Student: The target is 3-hydroxyacyl-ACP dehydratase FabZ from Entomospira.
Target sequence: MNNIEELIPHRKPFLMVDALTKADKDGCIGERTFHIEEFYFAGHFPEYPVVPGVLLVEALAQCGGAGAREAALVGDDQLFFLAQIESAKFRKQVRPGDTVRYEVTHLRAGGPLLKQSGKVFLGDEVAVEATWTCIAGPKLGS
Starting binder sequence: GLTEEQRKSQEWVLEYLELSEPFFIDAVYQEIAKSPKGKGLSDAEIRARAKEAVKKARDEVKEWLEENLGKATQEEMFAEYERLLKKALKAQL

The two are predicted to dock like this:
Amino acid sequence: MNNIEELIPHRKPFLMVDALTKADKDGCIGERTFHIEEFYFAGHFPEYPVVPGVLLVEALAQCGGAGAREAALVGDDQLFFLAQIESAKFRKQVRPGDTVRYEVTHLRAGGPLLKQSGKVFLGDEVAVEATWTCIAGPKLGS
Amino acid sequence: GLTEEQRKSQEWVLEYLELSEPFFIDAVYQEIAKSPKGKGLSDAEIRARAKEAVKKARDEVKEWLEENLGKATQEEMFAEYERLLKKALKAQL
């Protein structure tokens, strides 16, 4: 399994996946521990630190992108952007010190388009469920 | 007509066209703006040209898809759109 930074271009302070533990053509599994020092906890919220739900969807997309790259479903030279979040449900809060597991399913991949669904687990409980679509940006020249 | 797989491939490409259109308009805008011709144009003129180019490529690939149903692979469909978009951009330069 390749290092996360070899698979996706994200870096601190916006890298939300520590490692992939499984990746194949059907999906991937990753993990991450959240720490109080992360930039958004100071503001979200000062007296009640919690990982913003939208950042957990971002984390799922990062994990899915890394898994798709590891499984060779997307090209080495493609930079993918979130184009659409079809659904997201937030069921449980994730706090500083928590370790989560990402489980992502590749719904379809082909060319510059990648559609996935996934869950963020905290222990045995589902904290987030989402479905999203990423696109590769244009390559027009120069 | 089409097999279920061929239909899904066309729908997949059409979904890409829809989701990517704003990104392509911006990218084409940037290419025109940095060109010699673009330096003599207002922002409004560059934006109009970028929208025209992307619209032309979109319309042409949709026509091409109809003419090539059952003949083209999904990879060929994406490649044709890229070719048409580059062609439409060059016409603006």

Tutor: The structures, contacts and binding outcomes we discuss all come from a structure prediction model; none is a laboratory measurement.

Student: Take S9D/F24V first. Both positions are in the binder's helix 1. S9 hardly reaches the target's R108, while F24 lies against the target's P138 and L140. Would S9D/F24V tighten or loosen the grip on the target?

Tutor: Tighten it, by prediction, so this mutant becomes the running best. D9 now forms a salt bridge with the target's R108, as opposite charges should. V24 keeps P138 but gives up L140. Nearby, E82 gains a hydrogen bond to the backbone of the target's K139, and A27 loses its packing. The two mutations came together, so neither can claim the gain.

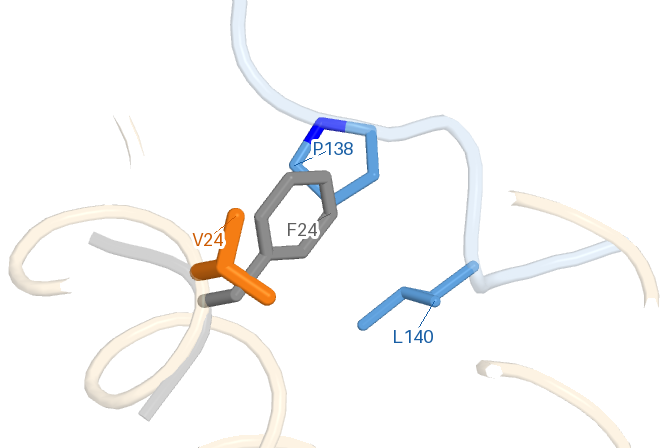
F24V, with the target's P138 and L140; the old side chain is gray, the new one orange and the target blue. Each close-up shows one of several predicted models, with close polar atoms joined by dashes; the text counts only contacts that most of the models share.

Student: Next, W12D/Y16V, also in helix 1. W12 packs on the target's R108, A109, L113 and K115 and hydrogen-bonds to the backbone of G110. Y16 packs on P112, L113 and I135 and hydrogen-bonds to the backbone of A136. Would this be a stronger or a weaker candidate for binding the target?

Tutor: Much weaker, the model predicts, so S9D/F24V stays the running best. D12 makes a salt bridge with R108 but keeps only L113 of the old packing, and V16 loses I135. Both hydrogen bonds to the target's backbone go too. Probably one new charge pair can't repay the loss of two large aromatic side chains.

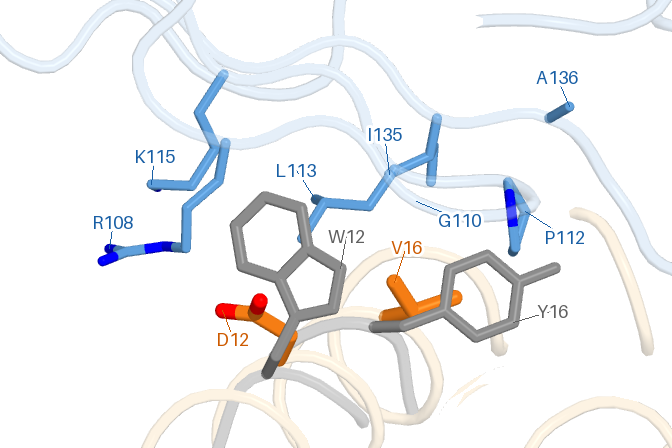
W12D and Y16V, with the target's R108, G110, P112, L113, K115, I135 and A136.

Student: What if the same two positions become polar but uncharged? Give me a call on W12Q/Y16T: keep, cut, or indifferent?

Tutor: Cut; predicted binding worsens by a wide margin. Q12 touches only the target's R108, and T16 reaches P112 and L113 but not I135. D9 also loses its salt bridge with R108. L19 and S20 pick up some contact with I135, evidently not enough. The likely reason is again size: both replacements are much smaller than the aromatics they replace.

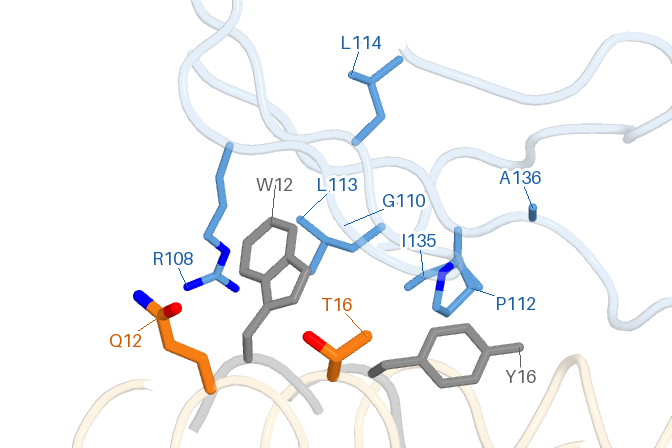
W12Q and Y16T, with the target's R108, G110, P112, L113, L114, I135 and A136.

Student: Then a greasy swap, W12L/Q74L. Q74 is in helix 4 and hydrogen-bonds to the target's R108; W12 has the contacts we've covered. Before I put W12L/Q74L on the order sheet, tell me: does it hurt binding to the target?

Tutor: Yes, predicted binding suffers, though less than in the last two mutants. L12 still packs on the target's R108 and L113 but loses A109, K115 and the hydrogen bond to G110. L74 hardly touches the target. Leucine is greasy but smaller than tryptophan and can't hydrogen-bond through its side chain, which may be the reason. The Q74L share stays unknown.

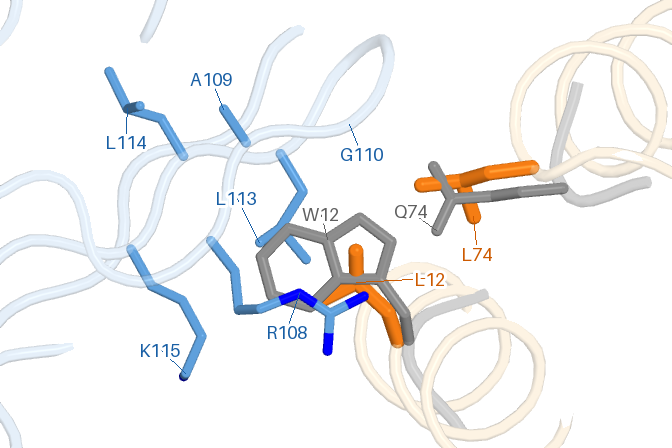
W12L and Q74L, with the target's R108, A109, G110, L113, L114 and K115.

Student: Now F23Y/Q74Y. F23, in helix 1, packs on the target's F81 and I135, and Q74 is still bonded to R108. Would this leave the binder binding the target any differently from the running best?

Tutor: Yes, more weakly, according to the prediction. Y23 keeps I135 but loses F81. Y74 packs on the target's R108 and G110, yet W12 loses both its hydrogen bond to G110 and its packing on K115. Tyrosine's added hydroxyl may suit the greasy spot at 23 poorly, but the pair doesn't tell us which mutation does the damage.

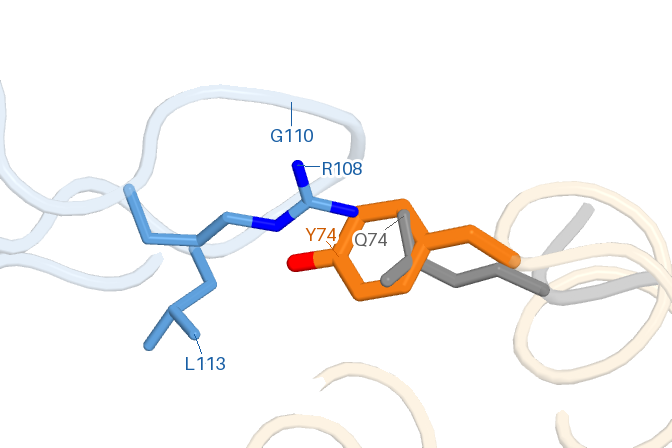
Q74Y, with the target's R108, G110 and L113.

Student: Next, R58K/Q74E. R58 is in helix 3 and has no steady contact with the target; Q74 bonds to R108. Describe how this variant binds the target compared with the running best.

Tutor: It is predicted to bind just about as the running best does, so nothing is carried forward. E74 trades the hydrogen bond for a salt bridge with the target's R108, and K58 still touches nothing there. One possible reason is that D9 already puts a negative charge against R108, leaving little for a second to add.

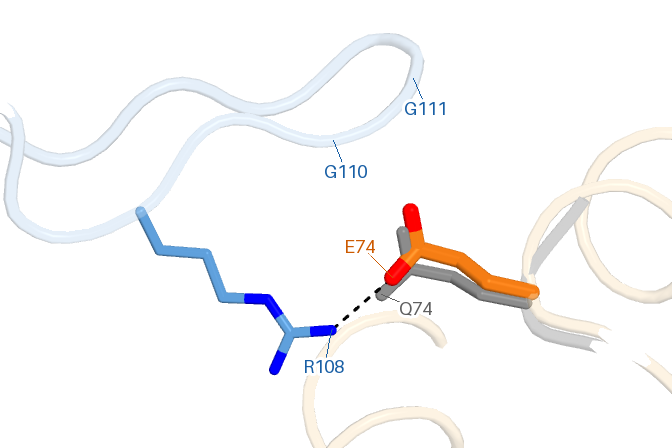
Q74E, with the target's R108, G110 and G111.

Student: Back to helix 1 with F23L/A27I. F23 packs on the target's F81 and I135, while A27 only grazes L140. Would F23L/A27I tighten or loosen the grip on the target?

Tutor: Tighten it, the model predicts, and this mutant becomes the running best, with D9 and V24 still in place. L23 holds on to both F81 and I135, and I27 now packs on the target's G137 and L140. A larger greasy side chain at 27 covering more of that surface is a fair inference, but the gain belongs to the pair.

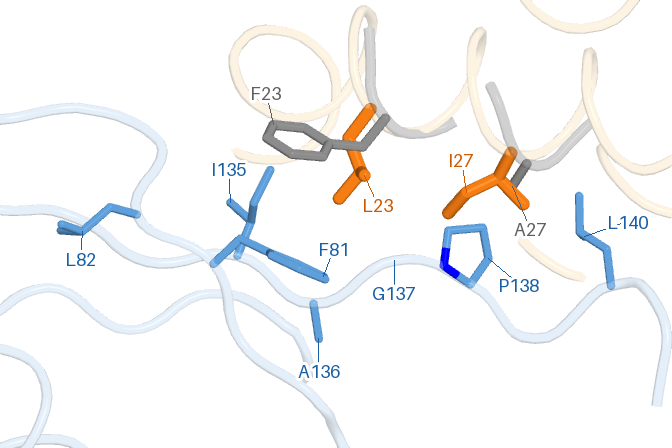
F23L and A27I, with the target's F81, L82, I135, A136, G137, P138 and L140.

Student: So we now build on L23 and I27. What about D9Y/L23W? D9 has its salt bridge with the target's R108, and L23 sits on F81 and I135. Is it a stronger or a weaker candidate for binding the target?

Tutor: Much weaker, by prediction; the running best is unchanged. Y9 has no steady contact with the target. W23 actually touches more, adding A136 and G137 to F81 and I135, but W12 loses its hydrogen bond to G110. E15 takes up a salt bridge with R108. Losing the negative charge at 9 may contribute, though the pair leaves that open.

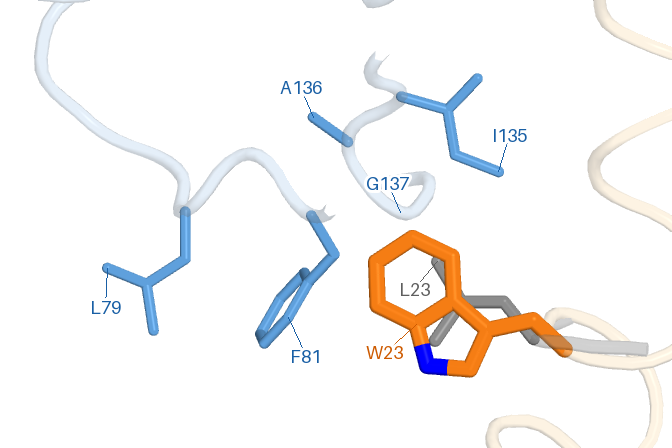
L23W, with the target's L79, F81, I135, A136 and G137.

Student: Give me a call on W12N/S20Y: keep, cut, or indifferent? W12 packs on the target's R108, A109, G110, L113 and K115 and bonds to the G110 backbone. S20, also in helix 1, barely meets I135.

Tutor: Cut; binding is predicted to be far worse. Y20 does its part on paper, packing on the target's A83 and I135 and hydrogen-bonding to Q84. N12, however, keeps only L113, and Y16 loses its packing there. A small polar side chain probably can't fill the space tryptophan did, and the new contacts at 20 don't make up for it.

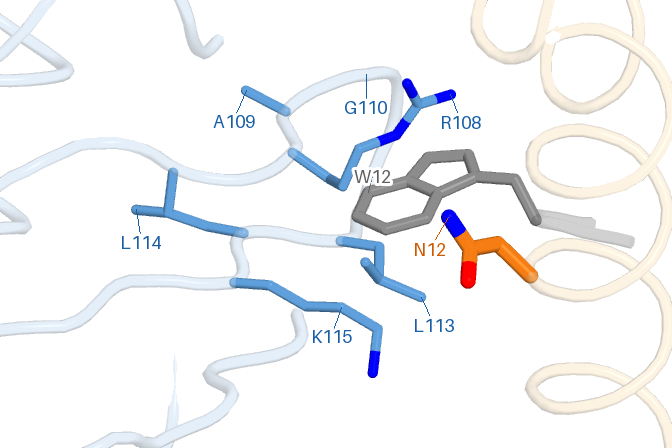
W12N, with the target's R108, A109, G110, L113, L114 and K115.

Student: Now two positions off the interface: P22N/D59A. P22 is in helix 1 and D59 in helix 3, and neither has steady contact with the target. Before I put it on the order sheet, does it hurt binding?

Tutor: No, it's essentially neutral in the prediction, and the running best stays. N22 and A59 don't touch the target either, which fits the flat result.

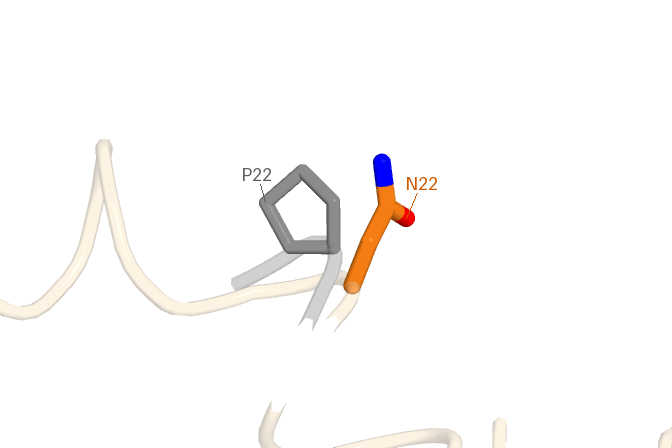
P22N; no target residue is close enough to be drawn.

Student: And P22N again, this time with E66D? E66 is in helix 3 and also has no steady contact with the target. Would that bind any differently from the running best?

Tutor: No, essentially no differently, as far as the model can tell. The new side chains stay clear of the target as well. So N22 is tolerated in two different pairings, but brings no predicted benefit in either.

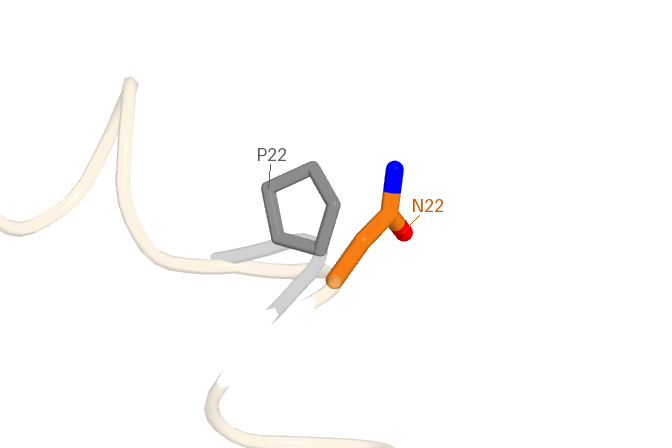
P22N in its second pairing; no target residue is close enough to be drawn.

Student: Next is K8A/V61I. K8, in helix 1, hydrogen-bonds to the target's R108 through its own backbone; V61, in helix 3, has no steady contact. Describe how this variant binds compared with the running best.

Tutor: It's predicted to bind about as well as the running best, which stays put. A8 barely touches R108 and the backbone hydrogen bond is no longer seen, while I61 remains off the target. That suggests neither the lysine side chain nor that one bond matters much here.

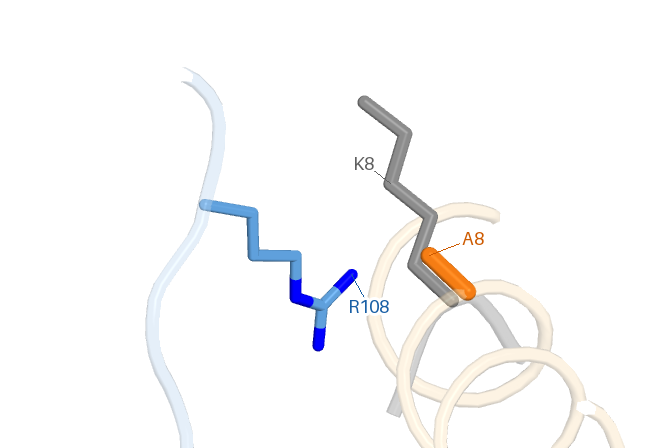
K8A, with the target's R108.

Student: Let's return to W12 with W12F/W64Y. W12 has its broad packing and its bond to the G110 backbone; W64, in helix 3, has no steady contact with the target. Does this tighten or loosen the grip?

Tutor: Loosen it, by prediction, though not as drastically as W12N/S20Y. F12 still packs on all five target residues: R108, A109, G110, L113 and K115. What goes missing is the hydrogen bond to G110, which phenylalanine's side chain can't make. That is the likely reason, although W64Y came along and isn't ruled out.

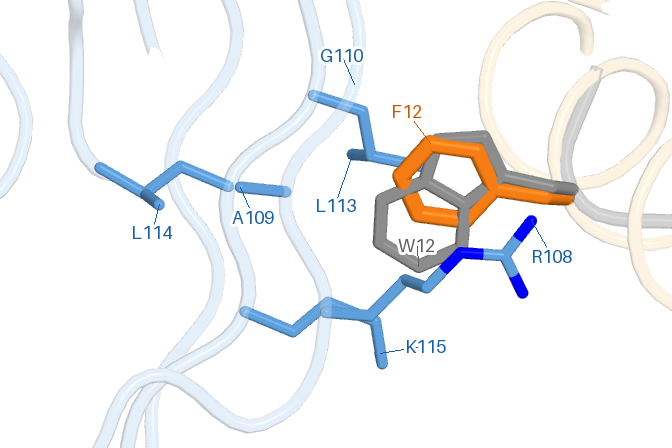
W12F, with the target's R108, A109, G110, L113, L114 and K115.

Student: Then I27L/E31Q, both in helix 1. I27 packs on the target's G137 and L140, and E31 just grazes L140 and G141. Stronger or weaker candidate?

Tutor: Neither; it seems equivalent in the prediction, so there's no change to the running best. L27 keeps G137 but lets go of L140, while Q31 now packs on L140. L89, in helix 4, loses its contact there. Leucine and isoleucine are similar in size and greasiness, which may be why the swap costs little.

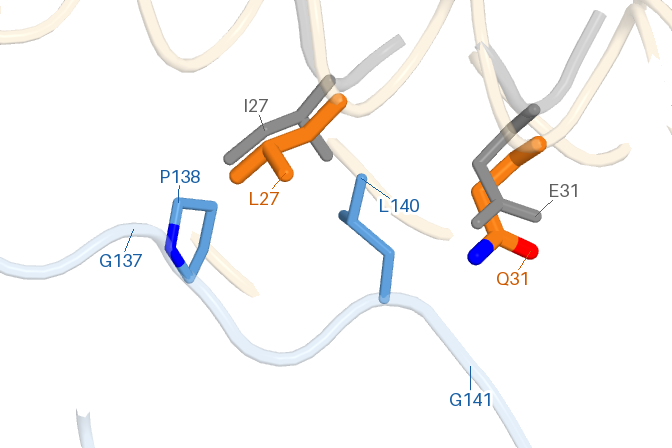
I27L and E31Q, with the target's G137, P138, L140 and G141.

Student: Give me a call on K8A/Q74A: keep, cut, or indifferent? K8 meets the target's R108 through its backbone, Q74 through its side chain.

Tutor: Indifferent; predicted binding is flat. A8 keeps the backbone hydrogen bond, since that never needed the lysine side chain. A74 barely touches R108, so the glutamine's hydrogen bond appears dispensable, at least with D9 still paired to R108.

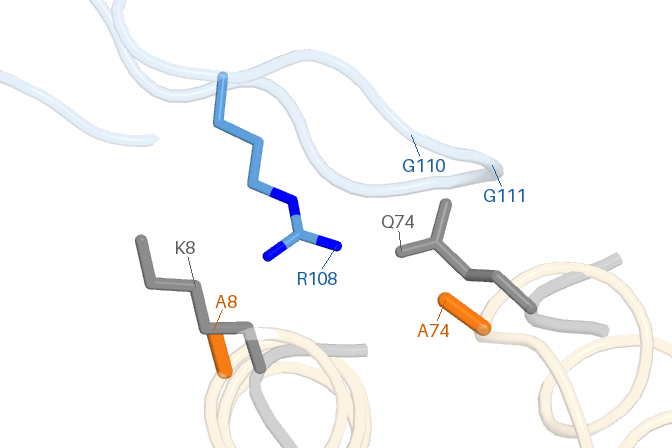
Q74A and K8A, with the target's R108, G110 and G111.

Student: Next, Y16N/L89I. Y16 packs on the target's P112, L113 and I135 and bonds to the A136 backbone; L89 packs on L140. Before this goes on the order sheet, does it hurt binding?

Tutor: Yes, predicted binding suffers badly. The binder shifts on the target, N16 barely touches A83 and I135, and W12 loses its packing on R108 and A109. I89 still packs on L140, which points suspicion at position 16 without proving it. Asparagine is probably too small to replace the tyrosine.

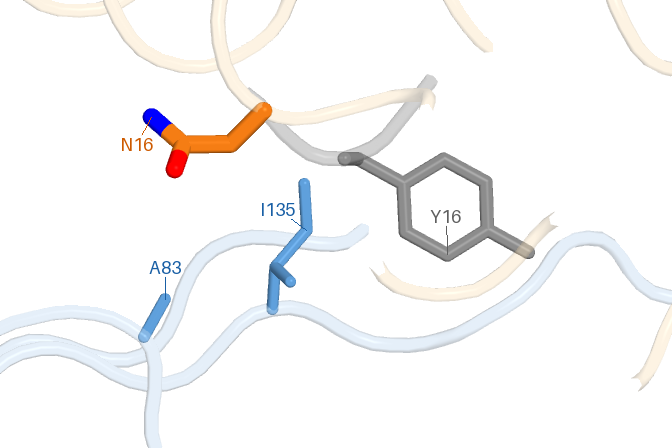
Y16N, with the target's A83 and I135; the old binder is laid onto the new pose.

Student: And K8Q/E63A? K8 has its backbone bond to R108, and E63, in helix 3, has no steady contact with the target. Would it bind any differently from the running best?

Tutor: No, essentially no differently, the model predicts. Q8 keeps the backbone hydrogen bond to the target's R108, and A63 stays off the interface. Since the backbone makes that bond, a change of side chain at 8 would be expected to matter little.

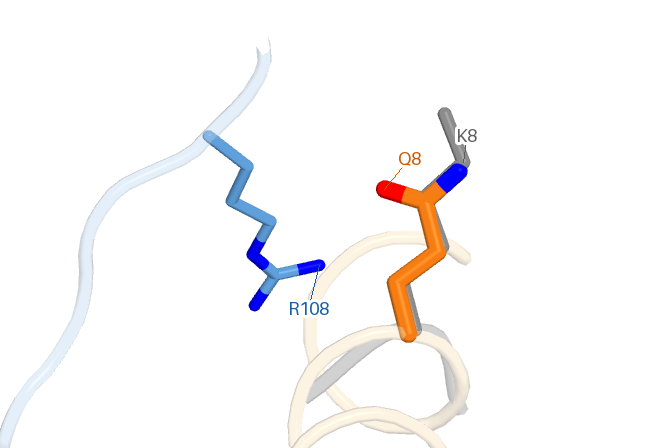
K8Q, with the target's R108.

Student: Now charges in the middle of helix 1: Y16R/L23E. Y16 has the contacts we just went over, and L23 packs on the target's F81 and I135. Describe how this variant binds compared with the running best.

Tutor: It's predicted to bind far more weakly. The model doesn't settle on a trustworthy placement for this mutant, so there are no new contacts to interpret. Putting charge where two side chains had packed on greasy target residues is a plausible cause, but the share of each is unknown.

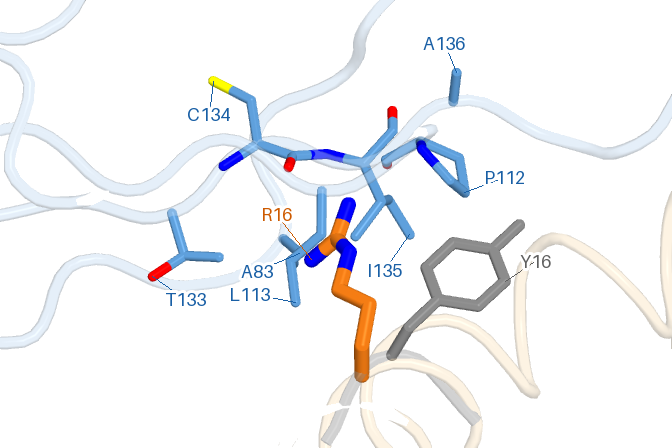
Y16R, with the target's A83, P112, L113, T133, C134, I135 and A136; the variant is laid onto the earlier design's pose.

Student: Last, E15D/F78Y. E15, in helix 1, packs on the target's L113 and forms a salt bridge with K115. F78, in helix 4, packs on G111 and P112. Does this tighten or loosen the grip?

Tutor: Loosen it, and by a lot, in the prediction. Y78 keeps both of its contacts. D15 drops L113 and K115 and pairs with R108 instead, while D9 loses its own salt bridge there. Aspartate is shorter than glutamate, so E15D is the likelier culprit, but the two weren't tested apart.

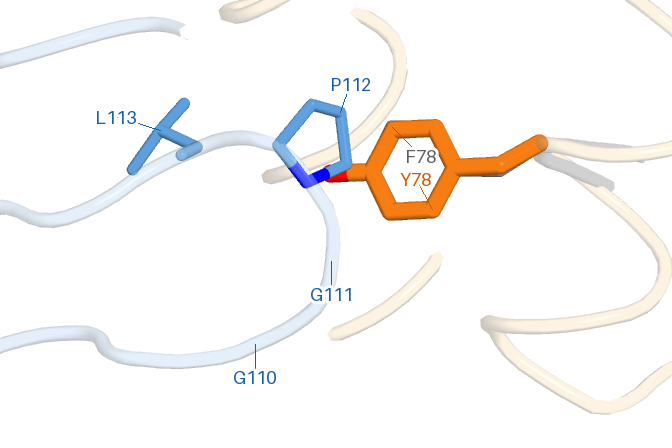
F78Y, with the target's G110, G111, P112 and L113.

Student: Which design finishes as the best?

Tutor: The F23L/A27I mutant built on S9D/F24V. It carries four mutations and is predicted to bind better than the starting binder.
Final binder sequence: GLTEEQRKDQEWVLEYLELSEPLVIDIVYQEIAKSPKGKGLSDAEIRARAKEAVKKARDEVKEWLEENLGKATQEEMFAEYERLLKKALKAQL

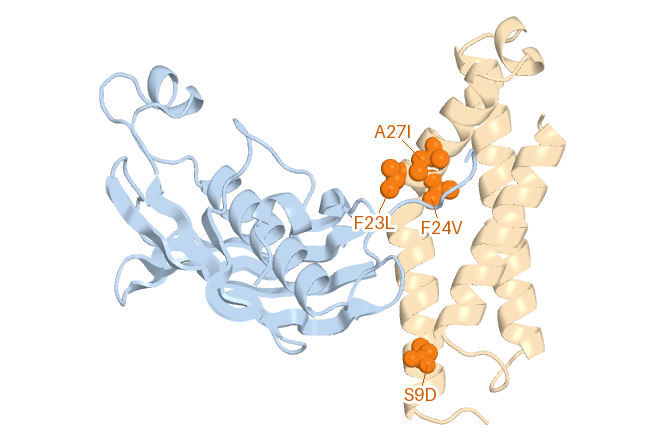
The whole final complex, target pale blue and binder pale orange, with the side chains that differ from the start as orange spheres.

Student: So what does this target want from a binder?

Tutor: The predictions favor large aromatics at the center of helix 1. W12 should stay tryptophan: D, Q, N, L and F all came out worse, and F suggests that packing without the hydrogen bond to G110 falls short. Y16 should stay tyrosine, since V, T, N and R all sat in much weaker mutants, though always alongside another mutation.

Student: And the charged and greasy positions around them?

Tutor: Near the target's R108 and K115, acids are favored: D at 9 and E at 15, with the doubt that both were only tested in pairs. Position 23 looks best as a medium-sized greasy residue, L; Y, W and E all appeared in weaker pairs. At 27, I or L serves about equally well facing G137 and L140, and V at 24 goes with a gain. Positions 8 and 74 are forgiving: A or Q works at 8, and A or E at 74, while L and Y at 74 came only in weaker pairs. Above all, avoid shrinking W12 or Y16 or placing charge there, and don't expect a new contact elsewhere to pay for losing them.